Target, the SCP2 sterol-binding domain-containing protein from Pedomonas: MTLAELTEKLRGKAREDLGLRKTIKLDFGNEGIIRFDGTTTPNTVSNDDGPADCTIKVKLADFLDIMTGRKSAQAAFLFGKVRVEGDMGVAMQLSRLVG

Starting antibody Fv, with heavy (HC) and light (LC) chains each numbered sequentially: VH: EVKLEESGGGLVQPGGSMKLSCAASGFDLSYLDMDWVRQSPEKGLEWVAEIKEKMDNYATNYAESVKGRFTISRDDSRSVVYLQMNNLKPEDTGIYYCTGWLALYWGQGTTLTVSS VL: DIVLTQSPASLAVSLGQRATISCRASESTTISDGSALNWFQQKAGQPPKFLIYAVTRRASGVPARFSGSGSGTDFSLIIHPVEEDDTAVYFCQQYHNNVFTFGGGTKLEIK

This is the structural model for those sequences.
Amino acid sequence: MTLAELTEKLRGKAREDLGLRKTIKLDFGNEGIIRFDGTTTPNTVSNDDGPADCTIKVKLADFLDIMTGRKSAQAAFLFGKVRVEGDMGVAMQLSRLVG
Amino acid sequence: EVKLEESGGGLVQPGGSMKLSCAASGFDLSYLDMDWVRQSPEKGLEWVAEIKEKMDNYATNYAESVKGRFTISRDDSRSVVYLQMNNLKPEDTGIYYCTGWLALYWGQGTTLTVSS
Amino acid sequence: DIVLTQSPASLAVSLGQRATISCRASESTTISDGSALNWFQQKAGQPPKFLIYAVTRRASGVPARFSGSGSGTDFSLIIHPVEEDDTAVYFCQQYHNNVFTFGGGTKLEIK
Repeated sequence: MTLAELTEKLRGKAREDLGLRKTIKLDFGNEGIIRFDGTTTPNTVSNDDGPADCTIKVKLADFLDIMTGRKSAQAAFLFGKVRVEGDMGVAMQLSRLVG
Repeated sequence: EVKLEESGGGLVQPGGSMKLSCAASGFDLSYLDMDWVRQSPEKGLEWVAEIKEKMDNYATNYAESVKGRFTISRDDSRSVVYLQMNNLKPEDTGIYYCTGWLALYWGQGTTLTVSS
Repeated sequence: DIVLTQSPASLAVSLGQRATISCRASESTTISDGSALNWFQQKAGQPPKFLIYAVTRRASGVPARFSGSGSGTDFSLIIHPVEEDDTAVYFCQQYHNNVFTFGGGTKLEIK
């Protein structure tokens, strides 16, 4: 799954108004960025860089494994595959966006 | 703000039973693995039990010292985790902490004393 | 099961100096996904507080004077410069195959 395909999948989920009311940035490094804005109506998703309440740094491949259930998000954090900057409480709610 | 609050500890005689509760707020419990960890002067910090999130079918794991006597459970709709403790022994005495996100978050603890 | 052995059991350090706390694992904690060797701080009358994860990563709000290092079986927590507020017991902890184990703790005092 490419960044563009993942972005469109998440944009579809965002139309459901997930109740997050926060901004999340998925930072895949050289593979790009997905930014979710839960503060807007409707919620929006973009590939633009910018500030967010929570930034999650992870490789795209690892994120896709987490999203499909092949890896535990919690274990990936503990083993250092996922880095969280900002509001950890928001990071713990990420599954509302991906699930 | 993430918050975990344990309750249900107290004094109990050997062979007795006790049920601990952990109320969670500030996050959605259904997306987290949850654990109980206990602490005593003699043994220090000791992991007790784990219950996985819904995606992992609420699978449970137990320390060998408590297998068959303790049962961890959860009610995600009420944001509560439980620990049912049966056939209690003096060595189960300690402070019991509820932890989330693989021990990133800890409650204040509830004290269990097993003594005659 | 991985046994964690901490040393020293207690340590007294002058204000502003360096404290070094060691944690040795009975087996390598490194797997293909890295190593889940963590450090916790516990002050008197309080629950443990998450300090360092994944060997070197500071948890949110943890001052830069706390750092972690190590690999394989040998790990260290370094506090430099030591401040009065650092009086606590420090625990290492690892997670492997759905099992947590903890070190025995190291008591740090400011002399």

All structures and outcomes here were computed, and none was measured experimentally.

## Mutant 1

With HC Y31Q, LC I31F and LC Y53M, predicted affinity fell below that of the starting design. HC Y31 in CDR-H1 had rested against target S95, LC I31 in CDR-L1 against target F79, and framework LC Y53 against target F77. The mutant could not be placed reliably, so its contacts were unknown.

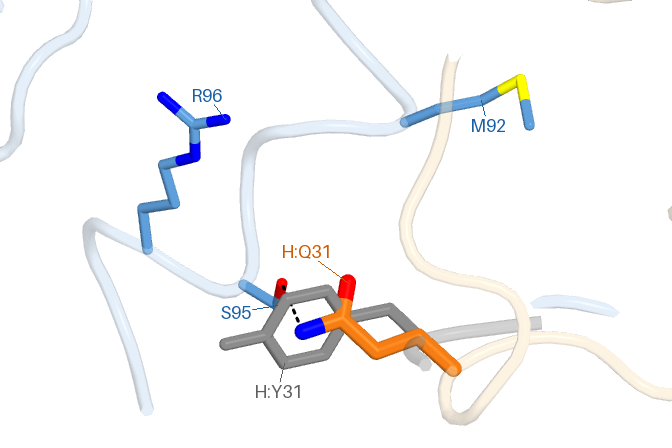
HC Y31Q near target M92, S95 and R96, with the old side chain gray, the new one orange and target residues blue. Only one of the repeated predictions is pictured each time, with dashes for its possible hydrogen bonds; the description keeps to bonds found in a majority of the models.

## Mutant 2

HC L32T with LC G34W was computed to be unfavorable. HC L32 had lain against target M92, a greasy neighbor probably less suited to threonine. LC G34 had only grazed target F79 and K81. Without a dependable model of the complex, the cause remained open.

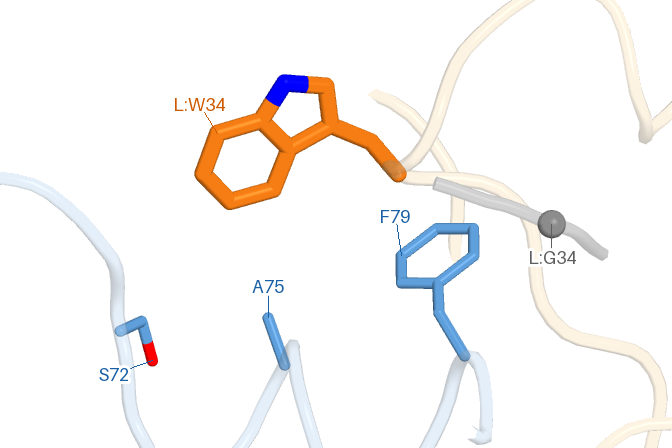
LC G34W, laid onto the earlier design's pose, with target S72, A75 and F79.

## Mutant 3

HC Y31R, LC I31F and LC S35N left predicted affinity about the same, and were not kept. HC R31 still met target S95, so that contact did not seem to need a ring. LC F31 lost the isoleucine's contact with target F79, while LC N35 stayed at the fringe of target L78 and F79.

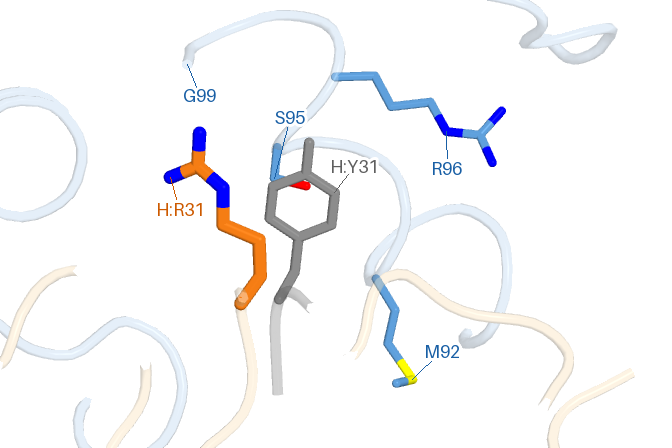
HC Y31R with target M92, S95, R96 and G99.

## Mutant 4

The modelled interaction got much weaker with HC D33E, HC Y105S and LC Y95N. HC D33 had hydrogen-bonded through its backbone to target Q74. HC Y105 in CDR-H3 had covered target M88 and M92, and LC Y95 in CDR-L3 target L78 and F79. No trustworthy pose emerged, but swapping these rings for small polar groups plausibly left hydrophobic surface uncovered.

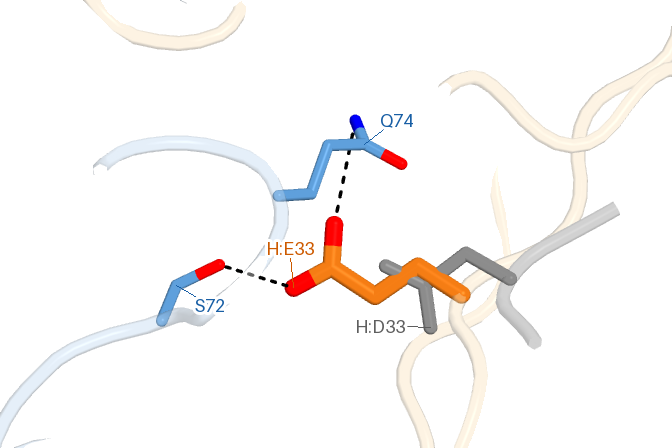
HC D33E with target S72 and Q74.

## Mutant 5

The mutant carrying HC L32D, HC Y105A and LC Y53F was expected to be a far weaker binder. Its placement was uncertain, but the edits put a charge where leucine had met target M92, removed a ring from the same methionine, and deleted a hydroxyl near target F77. Any of these could have contributed.

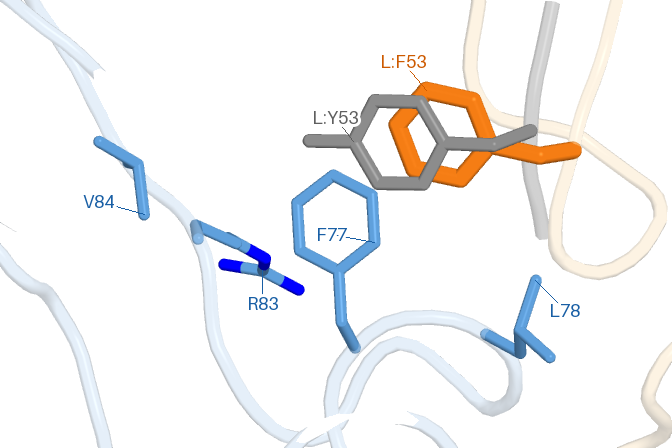
LC Y53F with target F77, L78, R83 and V84.

## Mutant 6

For HC L32T, HC L104D and LC D33E, predicted affinity was much lower. HC L32 and HC L104 had touched target M92 and M88, whereas LC D33 had only brushed target K81. The complex could not be modelled with confidence, though polar replacements beside the methionines were a likely liability.

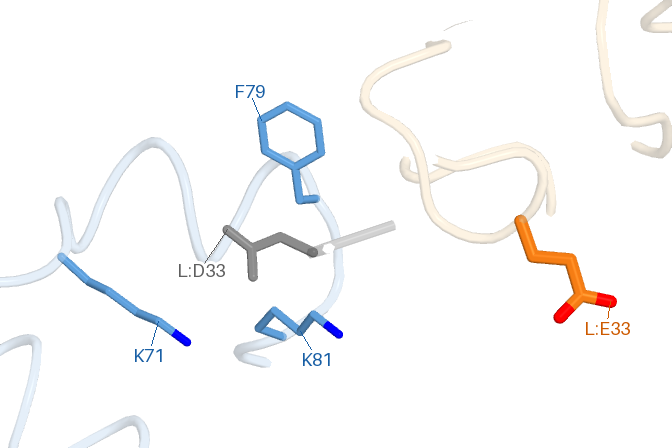
LC D33E, laid onto the earlier design's pose, with target K71, F79 and K81.

## Mutant 7

Predicted affinity rose with HC M55R and LC R57I, making this the best design so far. In CDR-H2, HC M55 had hardly reached target G69, but arginine donated hydrogen bonds to the backbone of target I66 and M67. In CDR-L2, LC I57 settled against target R83, which the old arginine had only skimmed, perhaps because like charges repel. Either edit could explain the gain.

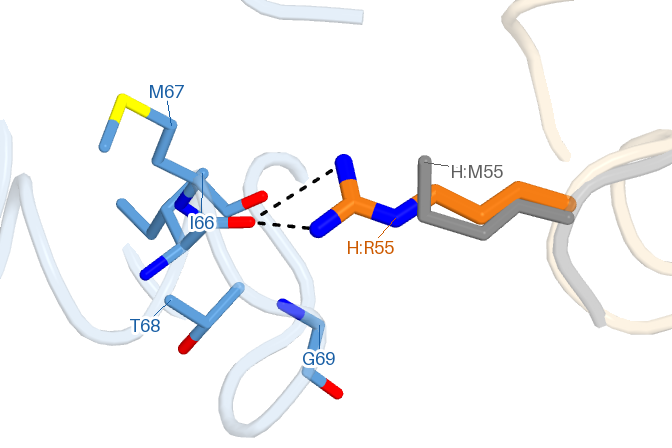
HC M55R with target I66, M67, T68 and G69.

## Mutant 8

HC D33W, HC L102M and LC S35K made no appreciable difference to predicted affinity, and were set aside. HC W33 kept the backbone bond to target Q74 and added contact with target S72. In CDR-H3, HC M102 retained target Q74 and L78 but not A75, and LC K35 remained peripheral. LC D33 lost a salt bridge to target K71, so gains and losses may have cancelled.

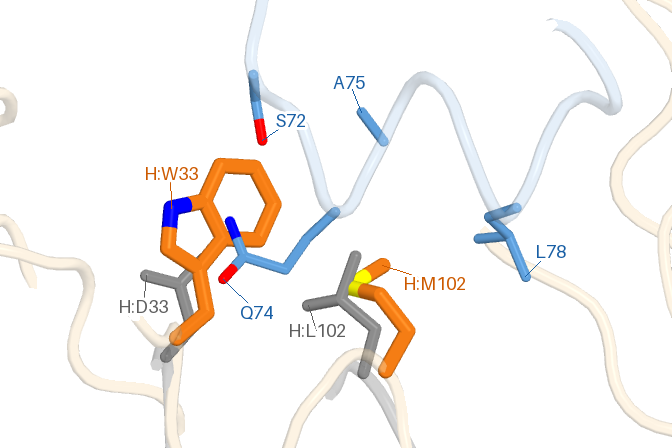
HC L102M and HC D33W with target S72, Q74, A75 and L78.

## Mutant 9

LC Y53G with LC A54S gave a weaker modelled interaction than the best design so far. Glycine gave up the tyrosine's contacts with target F77 and L78. LC A54 in CDR-L2 had touched target F79 and bonded backbone to backbone with target L78. Serine instead hydrogen-bonded to the backbone of target L78 and G80, which apparently did not make up for the lost packing.

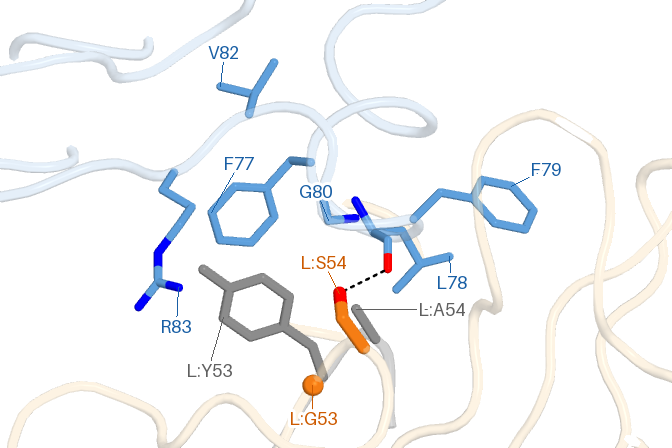
LC A54S and LC Y53G with target F77, L78, F79, G80, V82 and R83.

## Mutant 10

Predicted affinity fell sharply with LC D33N and LC Y53F. LC D33 had paired with target K71, touched target F79 and K81, and bonded to the latter through its backbone. LC Y53 had sat against target F77 and L78. The edits preserved shape while removing a charge and a hydroxyl, suggesting that polar groups mattered, although no reliable pose showed how.

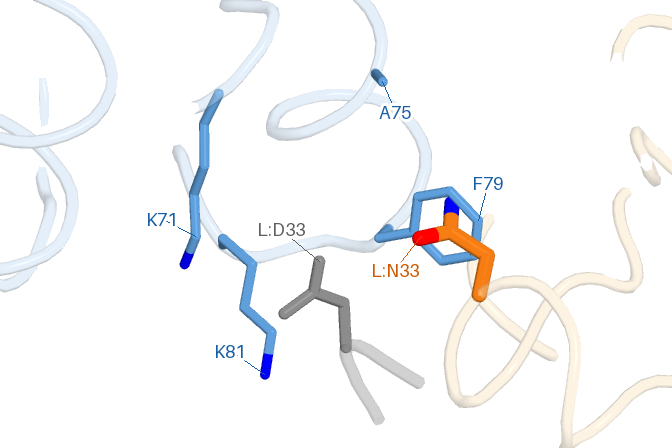
LC D33N, laid onto the earlier design's pose, with target K71, A75, F79 and K81.

## Mutant 11

HC Y31H, LC A59H and LC N97D were computed to be roughly neutral, and were not retained. HC H31 kept target S95 but lost target R96. Neither LC position engaged the target consistently, before or after. The salt bridge from LC D33 to target K71 disappeared again, suggesting that it was dispensable.

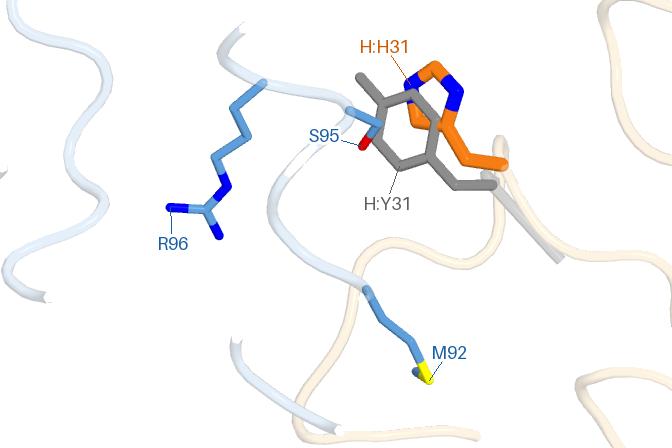
HC Y31H with target M92, S95 and R96.

## Mutant 12

With HC L32V, HC D33W and LC S35K, the mutant was expected to be a stronger binder and became the best design so far. HC V32 preserved the hydrophobic contact with target M92, HC W33 added target S72 while holding Q74, and LC K35 only grazed target L78. HC W101 gained target A73, and HC Y105 bonded to the backbone of target G89. Mutant 8 had shared the tryptophan and lysine, so the difference pointed to valine, or to retaining HC L102.

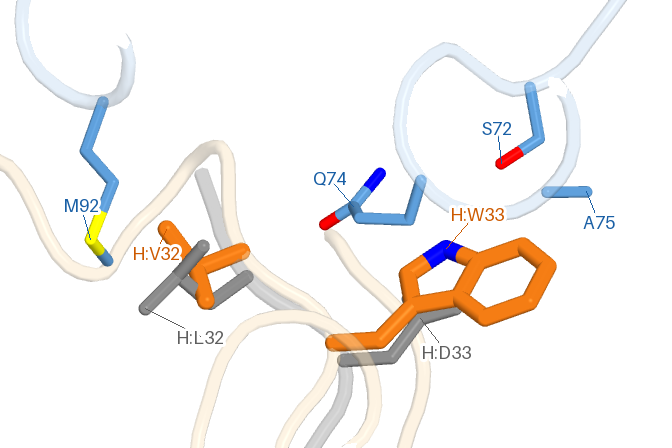
HC D33W and HC L32V with target S72, Q74, A75 and M92.

## Mutant 13

HC G26N and LC Y53W lowered predicted affinity. In CDR-H1, asparagine lost the glycine's faint contact with target Q93. LC W53 spread over target F77, R83 and V84 but lacked the tyrosine's hydrogen bond to the V84 backbone. That bond might explain why no replacement for LC Y53 had helped, though each came with other edits.

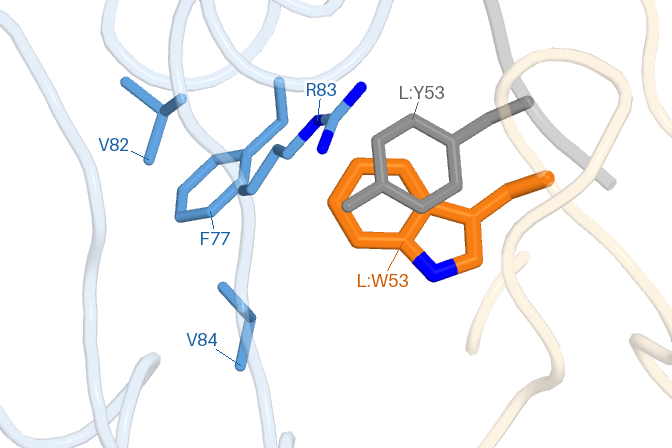
LC Y53W with target F77, V82, R83 and V84.

## Mutant 14

The reversion HC V32L, combined with LC A54W, was computed to be unfavorable. Leucine still met target M92. LC A54 had lightly touched target L78, F79 and G80, whereas tryptophan leaned on target F77 and G80 and bonded to the F77 backbone. The binder shifted and lost contacts with target S72, F79 and M92, possibly to make room for the large ring.

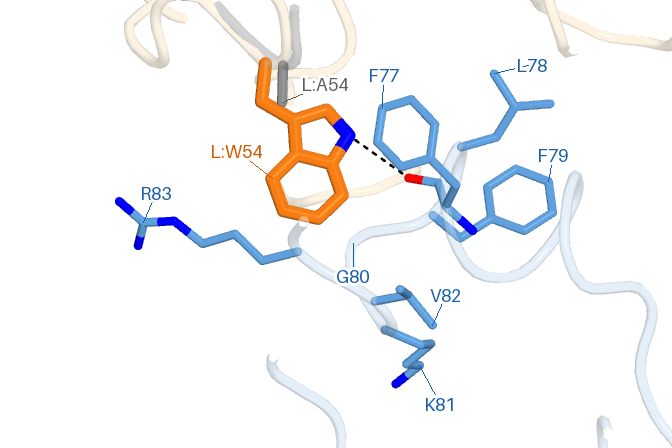
LC A54W, with the old binder laid onto the new pose, and target F77, L78, F79, G80, K81, V82 and R83.

## Mutant 15

The modelled interaction got stronger with HC L102M, HC A103H and LC I31Q, which were carried forward. HC M102 touched target Q74 and L78 as leucine had, and HC H103, like alanine, made no lasting contact. LC Q31 reached target F79, which isoleucine no longer did. LC D33 regained target F79 and its backbone bond to target K81, and HC W33 added target A75. A better-seated CDR-L1 was one possible explanation.

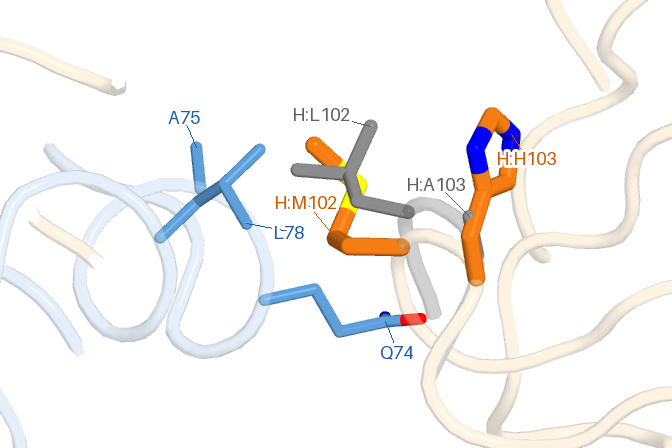
HC L102M and HC A103H with target Q74, A75 and L78.

## Mutant 16

HC V32T with LC A54I was expected to bind far more weakly than the best design so far. Threonine, shaped like valine but polar, kept only a glancing contact with target Q74 and M92. LC I54 pressed against target L78, F79 and G80 but lost alanine's backbone bond to L78. LC Q31 also left target F79. Both polarity and crowding may have contributed.

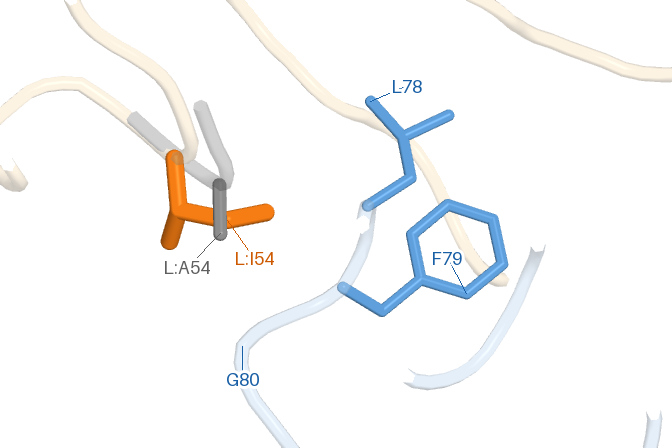
LC A54I with target L78, F79 and G80.

## Mutant 17

Predicted affinity was lower with HC D28E, HC D56F and LC S32D, all at positions previously without consistent contact. HC E28 brushed target R96, HC F56 met target S72, and LC D32 bonded through its backbone to target K81. However, HC W33 lost target S72, and the bonds from HC Y105 to target G89 and LC A54 to target L78 disappeared. The new contacts seemed to come at the expense of established ones.

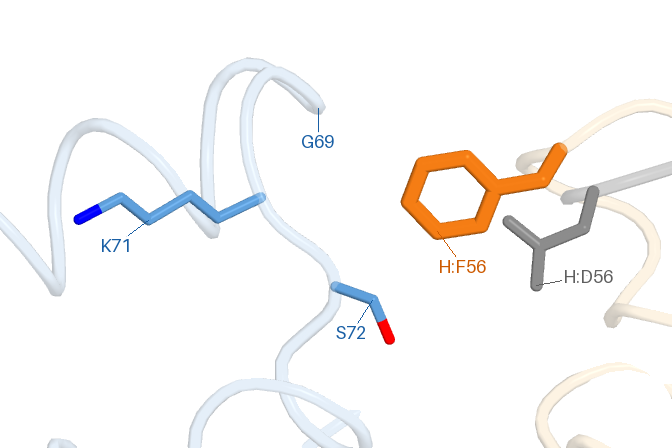
HC D56F with target G69, K71 and S72.

## What the target wants

Mutant 15 was the best design overall, carrying HC L32V, D33W, M55R, L102M and A103H with LC I31Q, S35K and R57I. Its predicted affinity was far higher than at the start, and its interface was modelled with moderate confidence.

Its sequence: VH: EVKLEESGGGLVQPGGSMKLSCAASGFDLSYVWMDWVRQSPEKGLEWVAEIKEKRDNYATNYAESVKGRFTISRDDSRSVVYLQMNNLKPEDTGIYYCTGWMHLYWGQGTTLTVSS VL: DIVLTQSPASLAVSLGQRATISCRASESTTQSDGKALNWFQQKAGQPPKFLIYAVTIRASGVPARFSGSGSGTDFSLIIHPVEEDDTAVYFCQQYHNNVFTFGGGTKLEIK

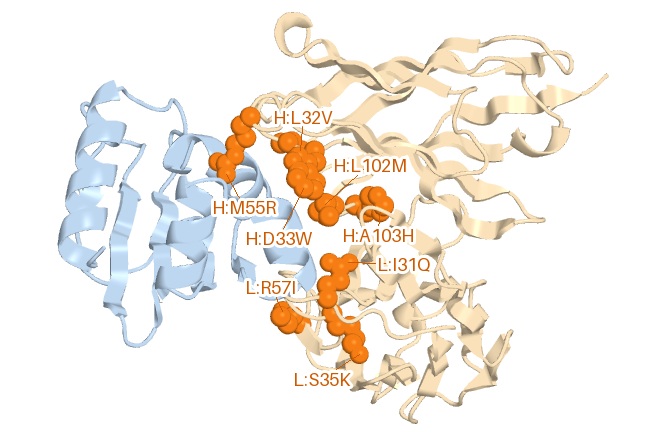
The whole final complex, with the target pale blue, the binder pale orange and side chains that differ from the start as orange spheres.

The predictions favored hydrophobic and aromatic cover for two helical patches. Target F77, L78 and F79 were met by HC W101 and M102 and by LC F50, Y53 and Y95, among others. Target M88 and M92 were covered chiefly by HC V32, W101, L104 and Y105.

Around these patches, the models favored tryptophan at HC 33 and glutamate at HC 53 for target Q74, arginine at HC 55 for the target I66 backbone, and an uncharged isoleucine at LC 57 beside target R83. The tyrosines LC Y53 and HC Y105 supplied both packing and hydrogen bonds to target backbone. HC 31 tolerated arginine or histidine.

Because edits always came in groups, individual preferences remained inferences. The predictions argued against polar residues at HC 32 and 104, shrinking HC Y105 or LC Y95, replacing LC Y53 or D33, and enlarging LC A54, whose small side chain seemed to let the backbone approach target L78.